The target is uL29, a protein of the bacterial large ribosomal subunit. Its site is one face of a helix and the loop that follows, bound in the model by a 94-residue helical minibinder.

Target sequence: MNIVEIRALSDEDLLNSLEDQKEAVFNLRFQAATSQLEDMNAIRRTRRDIARIKLVVRERELAAQQGNQPSAPREKSKKGGKK

Starting binder: SEAEKNRAATAGAERLIAYMRRLHGKVEGSAKRVVGLFIDIAEEQKHDSRKSLARTLKVLRRNLKIHMAKNPQFRPALAELLRRIEEAIGIAEA

Predicted structure:
Amino acid sequence: MNIVEIRALSDEDLLNSLEDQKEAVFNLRFQAATSQLEDMNAIRRTRRDIARIKLVVRERELAAQQGNQPSAPREKSKKGGKK
Amino acid sequence: SEAEKNRAATAGAERLIAYMRRLHGKVEGSAKRVVGLFIDIAEEQKHDSRKSLARTLKVLRRNLKIHMAKNPQFRPALAELLRRIEEAIGIAEA
């Protein structure tokens, strides 16, 4: 999956894809540890996909941190912090 | 609070890692390689959200059960690890 396709995913689909790929790499690493893996490039390819997904997750986290907050006149008590 | 639950899940993972490091020194063959992998995975993921960590621990549990079924000679040594993985899952999902 290329970066353009990853950037098109919803937040929910992005996080689900991340968890799916993490599980896939764990199973491949387990196969390698038990001498059952024939294609070591599969681990490398899966890790590249994970890195791409993590990049987009971080981009969205930074965007949310830097100014996705709506104007003050709406509901303000989402976390109960100071004004 | 979610932050407290995440900290509890991380602490549970750290206790599991400490146990696995001790076990690693006592086991041989494929069991040693599997325990070594589990240490690496848990170290990589211990600070993830408790939901992500729980999912990771369930993958470890599943793979451990498969290994124990195929390698009955390792079952006595690995049975306690299985219980400790279950405990860490329970903490992460609390």

The target offers a charged patch (E19, D20, K22 and E23), then the aromatic rings of F26 and F30, flanked by N27 and R29. Helices 2 and 3 of the binder cover this face. All structures here are predictions, and every effect on binding is calculated from their interfaces rather than measured.

What happens when V59T puts a hydroxyl in place of a methyl group on binder helix 3? The candidate ranks better and becomes the best design so far. Valine lies against the target's E23 and F26, whereas threonine here keeps just F26, and binder I41 gains contact with target R29. A more polar side chain of the same size may suit this border between charged and aromatic surface.

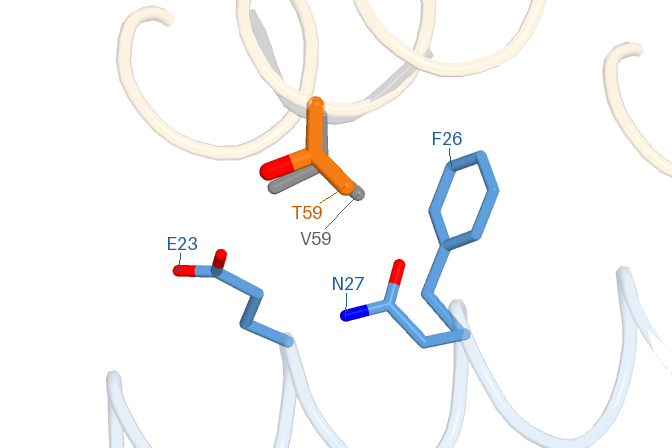
V59T beside E23, F26 and N27, with the old side chain gray, the new one orange and target residues blue. Throughout, dashed lines are the polar contacts of just the one model drawn; the text follows the consensus of the predictions, so the two can differ.

Does the calculation favor V34S, on helix 2? It disfavors it. Valine rests against target F30, which serine only grazes. A salt bridge appears between binder D40 and target R29, but apparently cannot make up for the lost nonpolar cover on the ring.

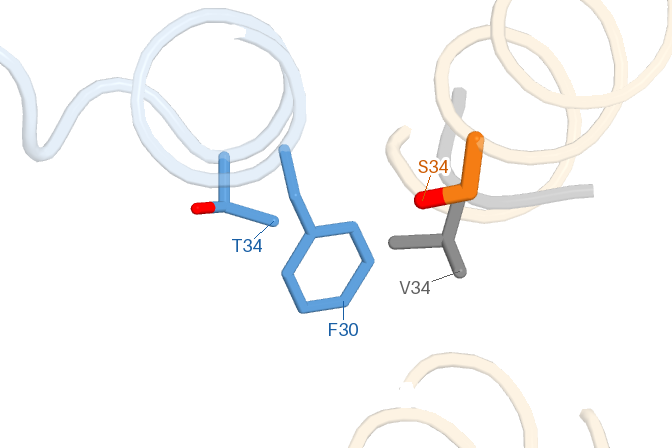
V34S with target F30 and T34.

How does K70H, on helix 3, fare? It ranks about the same and is not kept. Lysine only brushes Q36 in the target's loop, and histidine has no lasting contact, so there seems little to lose.

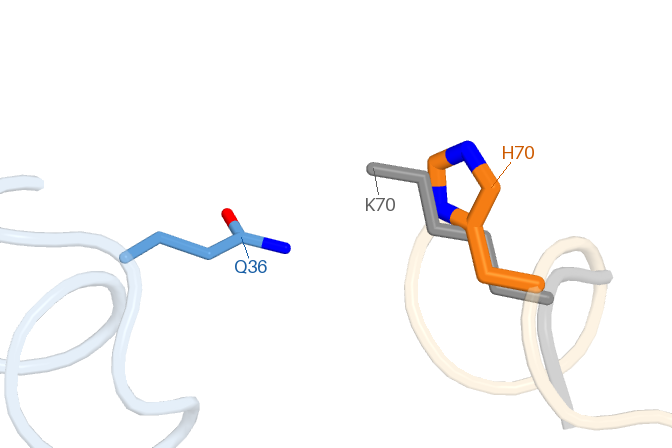
K70H with target Q36.

What comes of pairing R55N with N63R, both on helix 3? The result is a large predicted loss. Binder R55 lies against target E19 and forms salt bridges with D20 and E23, while the short, neutral asparagine scarcely reaches E19. At 63, arginine retains the hydrogen bond to target N27 and the contact with F30, and adds F26. Binder I41 loses target R29. Removing the positive charge from the acidic patch is the likelier cause, though neither substitution is tested alone.

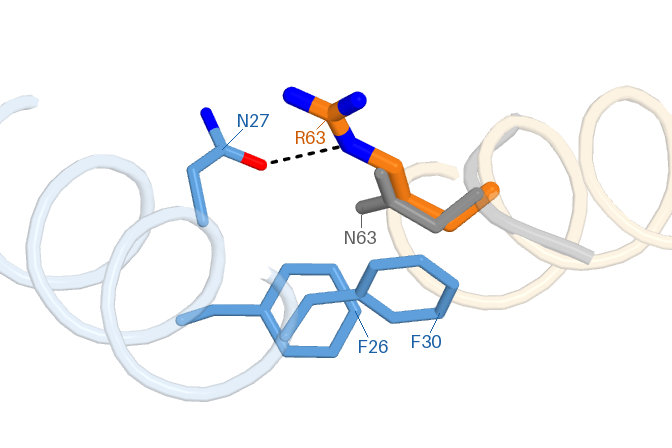
N63R with target F26, N27 and F30.

Does it matter if E44D shortens an acidic side chain on helix 2? The ranking hardly moves, and E44 stays. Aspartate gives up the salt bridge to target R29, which also loses binder I41. However, binder D40 takes over the bridge and binder H67 settles against target F30, which may offset those losses.

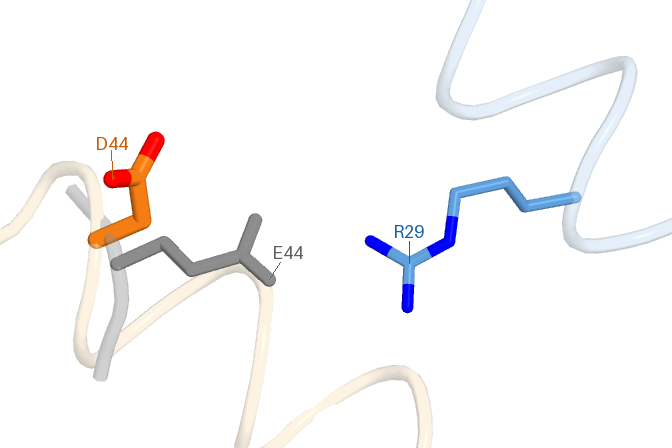
E44D with target R29.

What if R33Q and D40S remove charges from helix 2? The candidate is inferior by the score. Binder R33 hydrogen-bonds to the backbone of target A33, while the shorter glutamine finds no stable partner. Serine at 40 turns a marginal contact with target R29 into a hydrogen bond. The lost backbone bond may outweigh that addition.

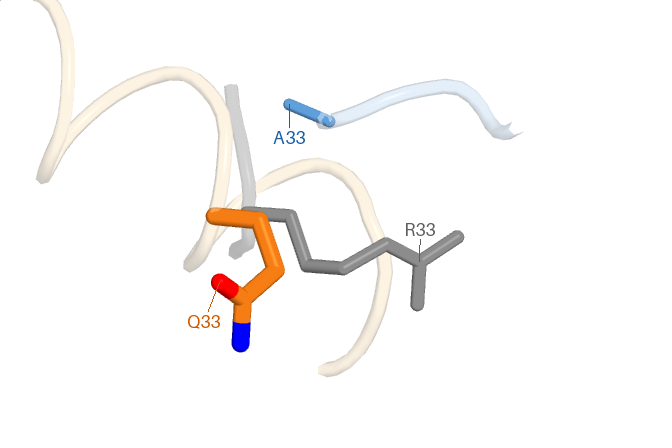
R33Q with target A33.

How do the larger side chains of S52N and T59L do on helix 3? They rank far worse. Binder S52 hydrogen-bonds to target E19 and K22, and asparagine holds neither. Leucine at 59 keeps target F26 and adds E23. Elsewhere, binder R55 gains a salt bridge to target E19, but binder D48 loses its bridge to target K22, and binder F38 leaves target F26. Disruption around K22 is a plausible cause, to which either substitution could contribute.

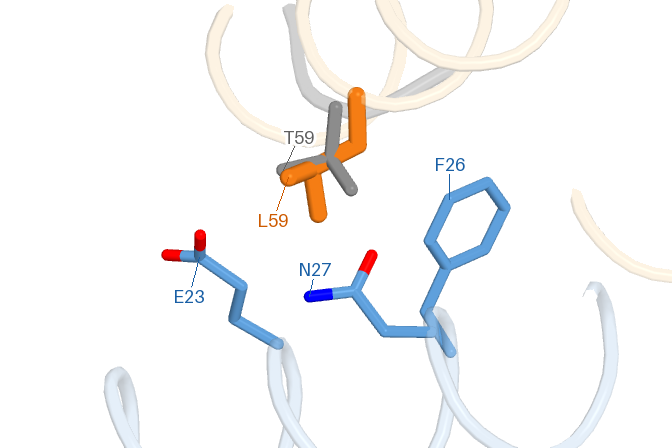
T59L with target E23, F26 and N27.

What is the effect of Q45M on helix 2 together with D48N in the following loop? The calculation strongly disfavors them. Glutamine lies against target K22, but methionine makes no consistent contact, and asparagine reduces the aspartate's salt bridge with that lysine to a faint touch. Binder S52 also loses its bond to K22, and binder I41 its contact with target R29. Together, the substitutions appear to strip the lysine of its partners.

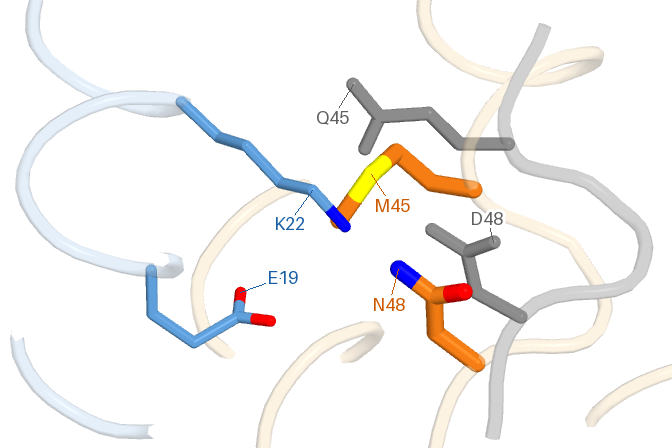
D48N and Q45M with target E19 and K22.

Where does R55Y, an aromatic substitution on helix 3, rank? It falls far below the best design so far. Arginine pairs with target D20 and E23 and leans on E19; with tyrosine, the binder cannot be placed reliably, so there are no new contacts to read. As with R55N, the missing positive charge is a reasonable explanation.

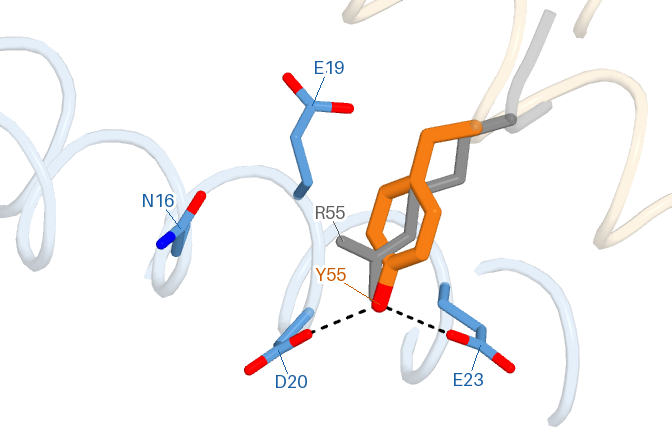
R55Y with target N16, E19, D20 and E23.

What follows when T56I accompanies T59V, restoring the original valine on helix 3? There is a predicted loss. Isoleucine at 56 only skims target F26, as threonine does, and valine at 59 touches target E23 as well as F26. Binder I41 loses target R29, and binder S52 its bond to target K22. The earlier comparison at 59 suggests that the reversal accounts for at least part of the loss.

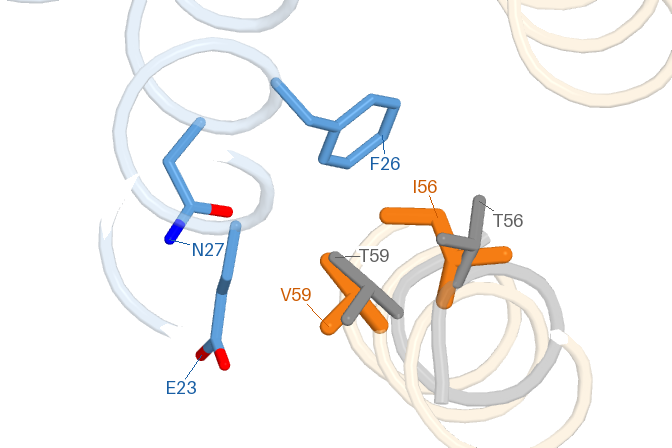
T59V and T56I with target E23, F26 and N27.

How does the design respond when S52G removes a side chain early in helix 3? It ranks worse. Without the hydroxyl, the hydrogen bonds to target E19 and K22 vanish, leaving only a glancing contact with E19. That probably explains the result, although glycine also tends to loosen helices.

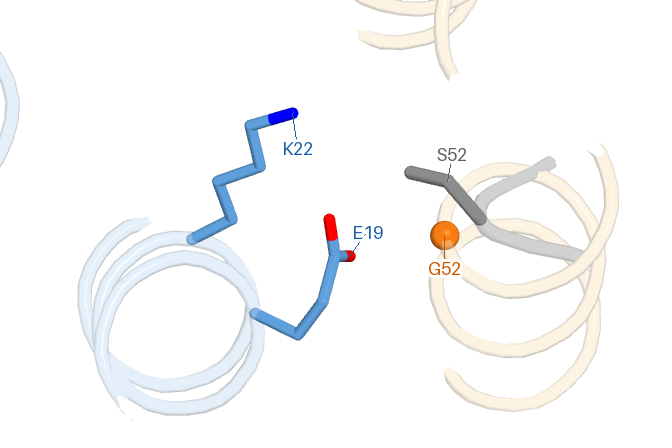
S52G with target E19 and K22.

What if D40Q and Q45E move a negative charge along helix 2? The pair is disfavored by the calculation. Glutamine at 40 hydrogen-bonds to target R29, which aspartate hardly reaches, and glutamate at 45 turns simple contact with target K22 into a salt bridge. Both look helpful, so the contacts do not explain the outcome.

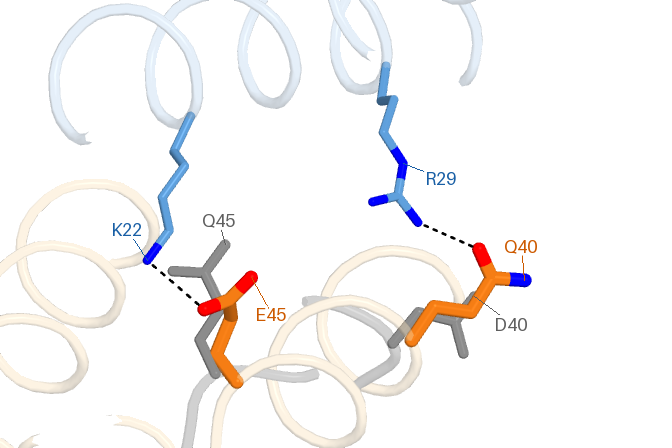
Q45E and D40Q with target K22 and R29.

How does K70R on helix 3 combine with A77L on helix 4? This candidate is superior by the score, and both substitutions are carried forward. Arginine hydrogen-bonds to target Q36, which lysine only brushes, and binder I66 comes to rest on target F30. Position 77 has no persistent target contact before or after. The new contacts may be responsible, but an indirect effect of the leucine cannot be excluded.

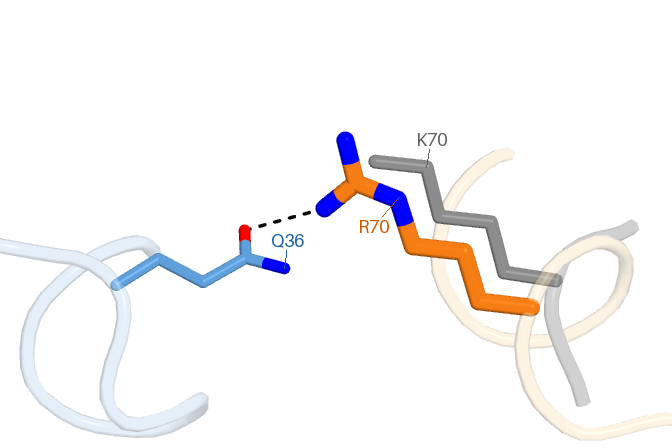
K70R with target Q36.

What does N63L, exchanging an amide for a hydrocarbon on helix 3, bring? It brings a predicted gain and joins the best design so far. Leucine gives up the hydrogen bond to target N27 but stays against F30. Around target F26, binder Q45 and T56 move into contact as L37, F38 and L60 withdraw. A nonpolar neighbor for F30, with this repacking, seems worth more than the hydrogen bond.

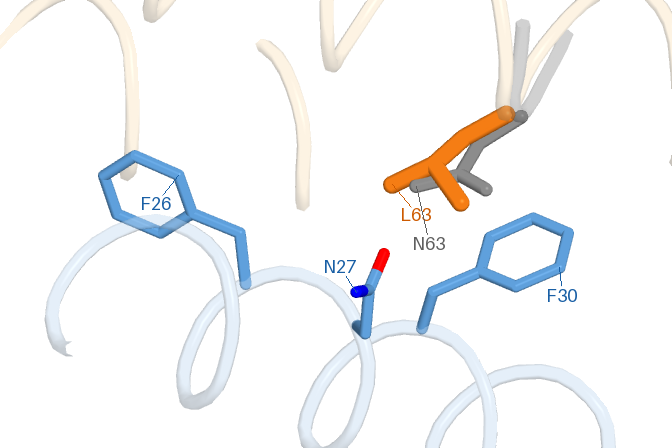
N63L with target F26, N27 and F30.

And what of the opposite kind of exchange, I41Q on helix 2? The candidate ranks worse. Both side chains lie against target F26, but their surroundings differ. Binder L37, F38 and L60 return to that ring while Q45 leaves it, binder E44 loses its salt bridge to target R29, and binder S52 its bond to target K22. A flexible polar residue here may unsettle the wider fit.

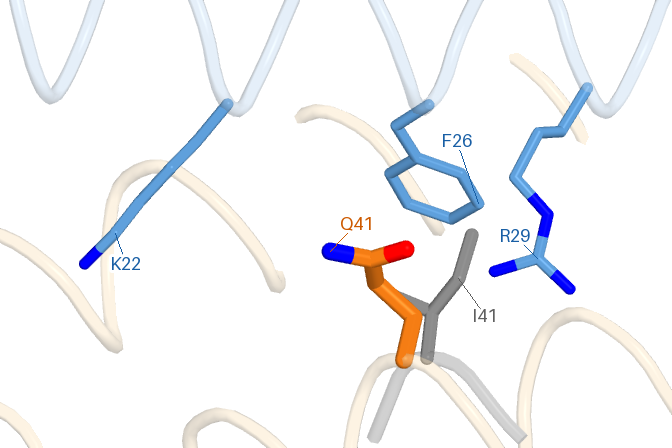
I41Q with target K22, F26 and R29.

Does R62Y, on helix 3, change the ranking? It leaves it essentially level, and R62 is retained. Arginine makes a salt bridge with target E23 and a hydrogen bond to N27, whereas tyrosine merely grazes N27. Those bonds appear dispensable, perhaps because binder R55 also pairs with E23.

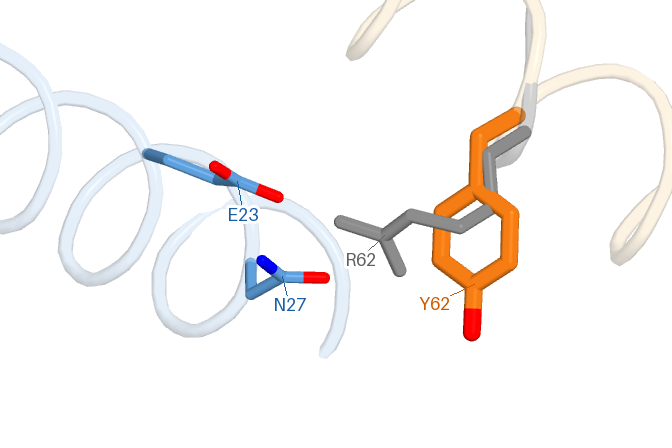
R62Y with target E23 and N27.

What happens when E44Y and R70F put aromatic rings on helices 2 and 3? The result is inferior by the score. Tyrosine drops the salt bridge to target R29, which binder D40 picks up. R70 by now only skims target F30 and Q36, and neither new ring finds a lasting contact. Since E44D produces the same handover without a penalty, the contacts leave this loss largely unexplained.

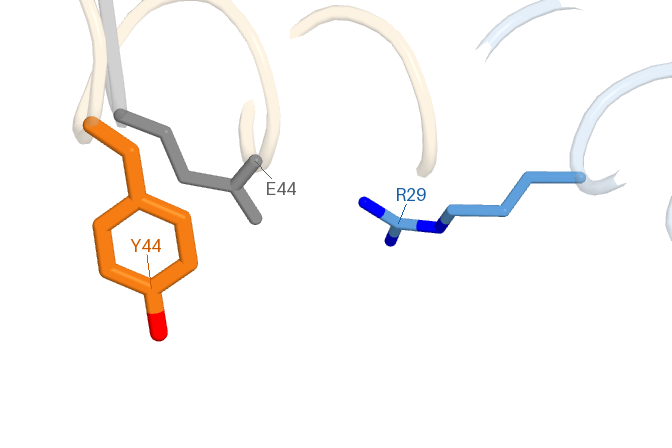
E44Y with target R29.

How much difference does the added methyl group of S52T make on helix 3? It causes a large predicted loss. Threonine has a hydroxyl, yet fails to reproduce serine's hydrogen bonds to target E19 and K22, and scarcely meets K22 at all. Binder R33 gains packing against target A33, to little apparent benefit. The branched side chain may prevent the hydroxyl from pointing toward its partners.

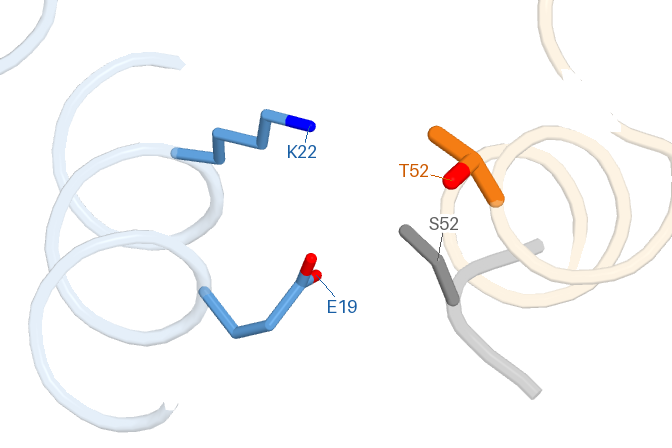
S52T with target E19 and K22.

The best design overall carries V59T, N63L, K70R and A77L. It ranks far better than the start, and its interface is predicted with confidence.

Final binder: SEAEKNRAATAGAERLIAYMRRLHGKVEGSAKRVVGLFIDIAEEQKHDSRKSLARTLKTLRRLLKIHMARNPQFRPLLAELLRRIEEAIGIAEA

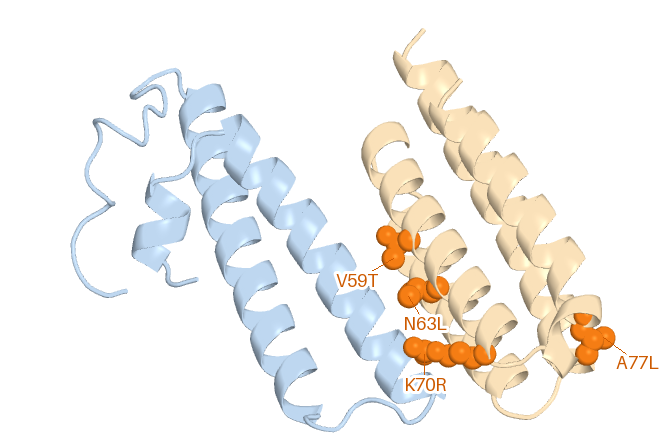
The final complex, with the target pale blue, the binder pale orange and the side chains that differ from the start as orange spheres.

At the target's charged patch, the predictions favor closely matched polar partners: arginine at binder position 55 for D20 and E23, and serine at 52 for E19 and K22. Binder Q45 and D48 complete the surroundings of that lysine, though they are only tested in paired substitutions. Over the target's F26 and F30, the preference is for aliphatic side chains, namely binder V34, I41 and L63, supported by L37 and I66, with threonine at 59 where charged and aromatic surfaces meet. Binder R33 appears worth keeping for its bond to the target backbone, and R70 and L77 are favored as a pair.

Binder positions 44, 62 and 70 each tolerate a substitution, but the calculation argues against removing the charge at 55, making 52 larger or smaller, or putting polar side chains at 34 and 41. An extra hydrogen bond or salt bridge does not by itself ensure a predicted gain; the favored designs keep the target's rings covered and its charged patch paired at the same time.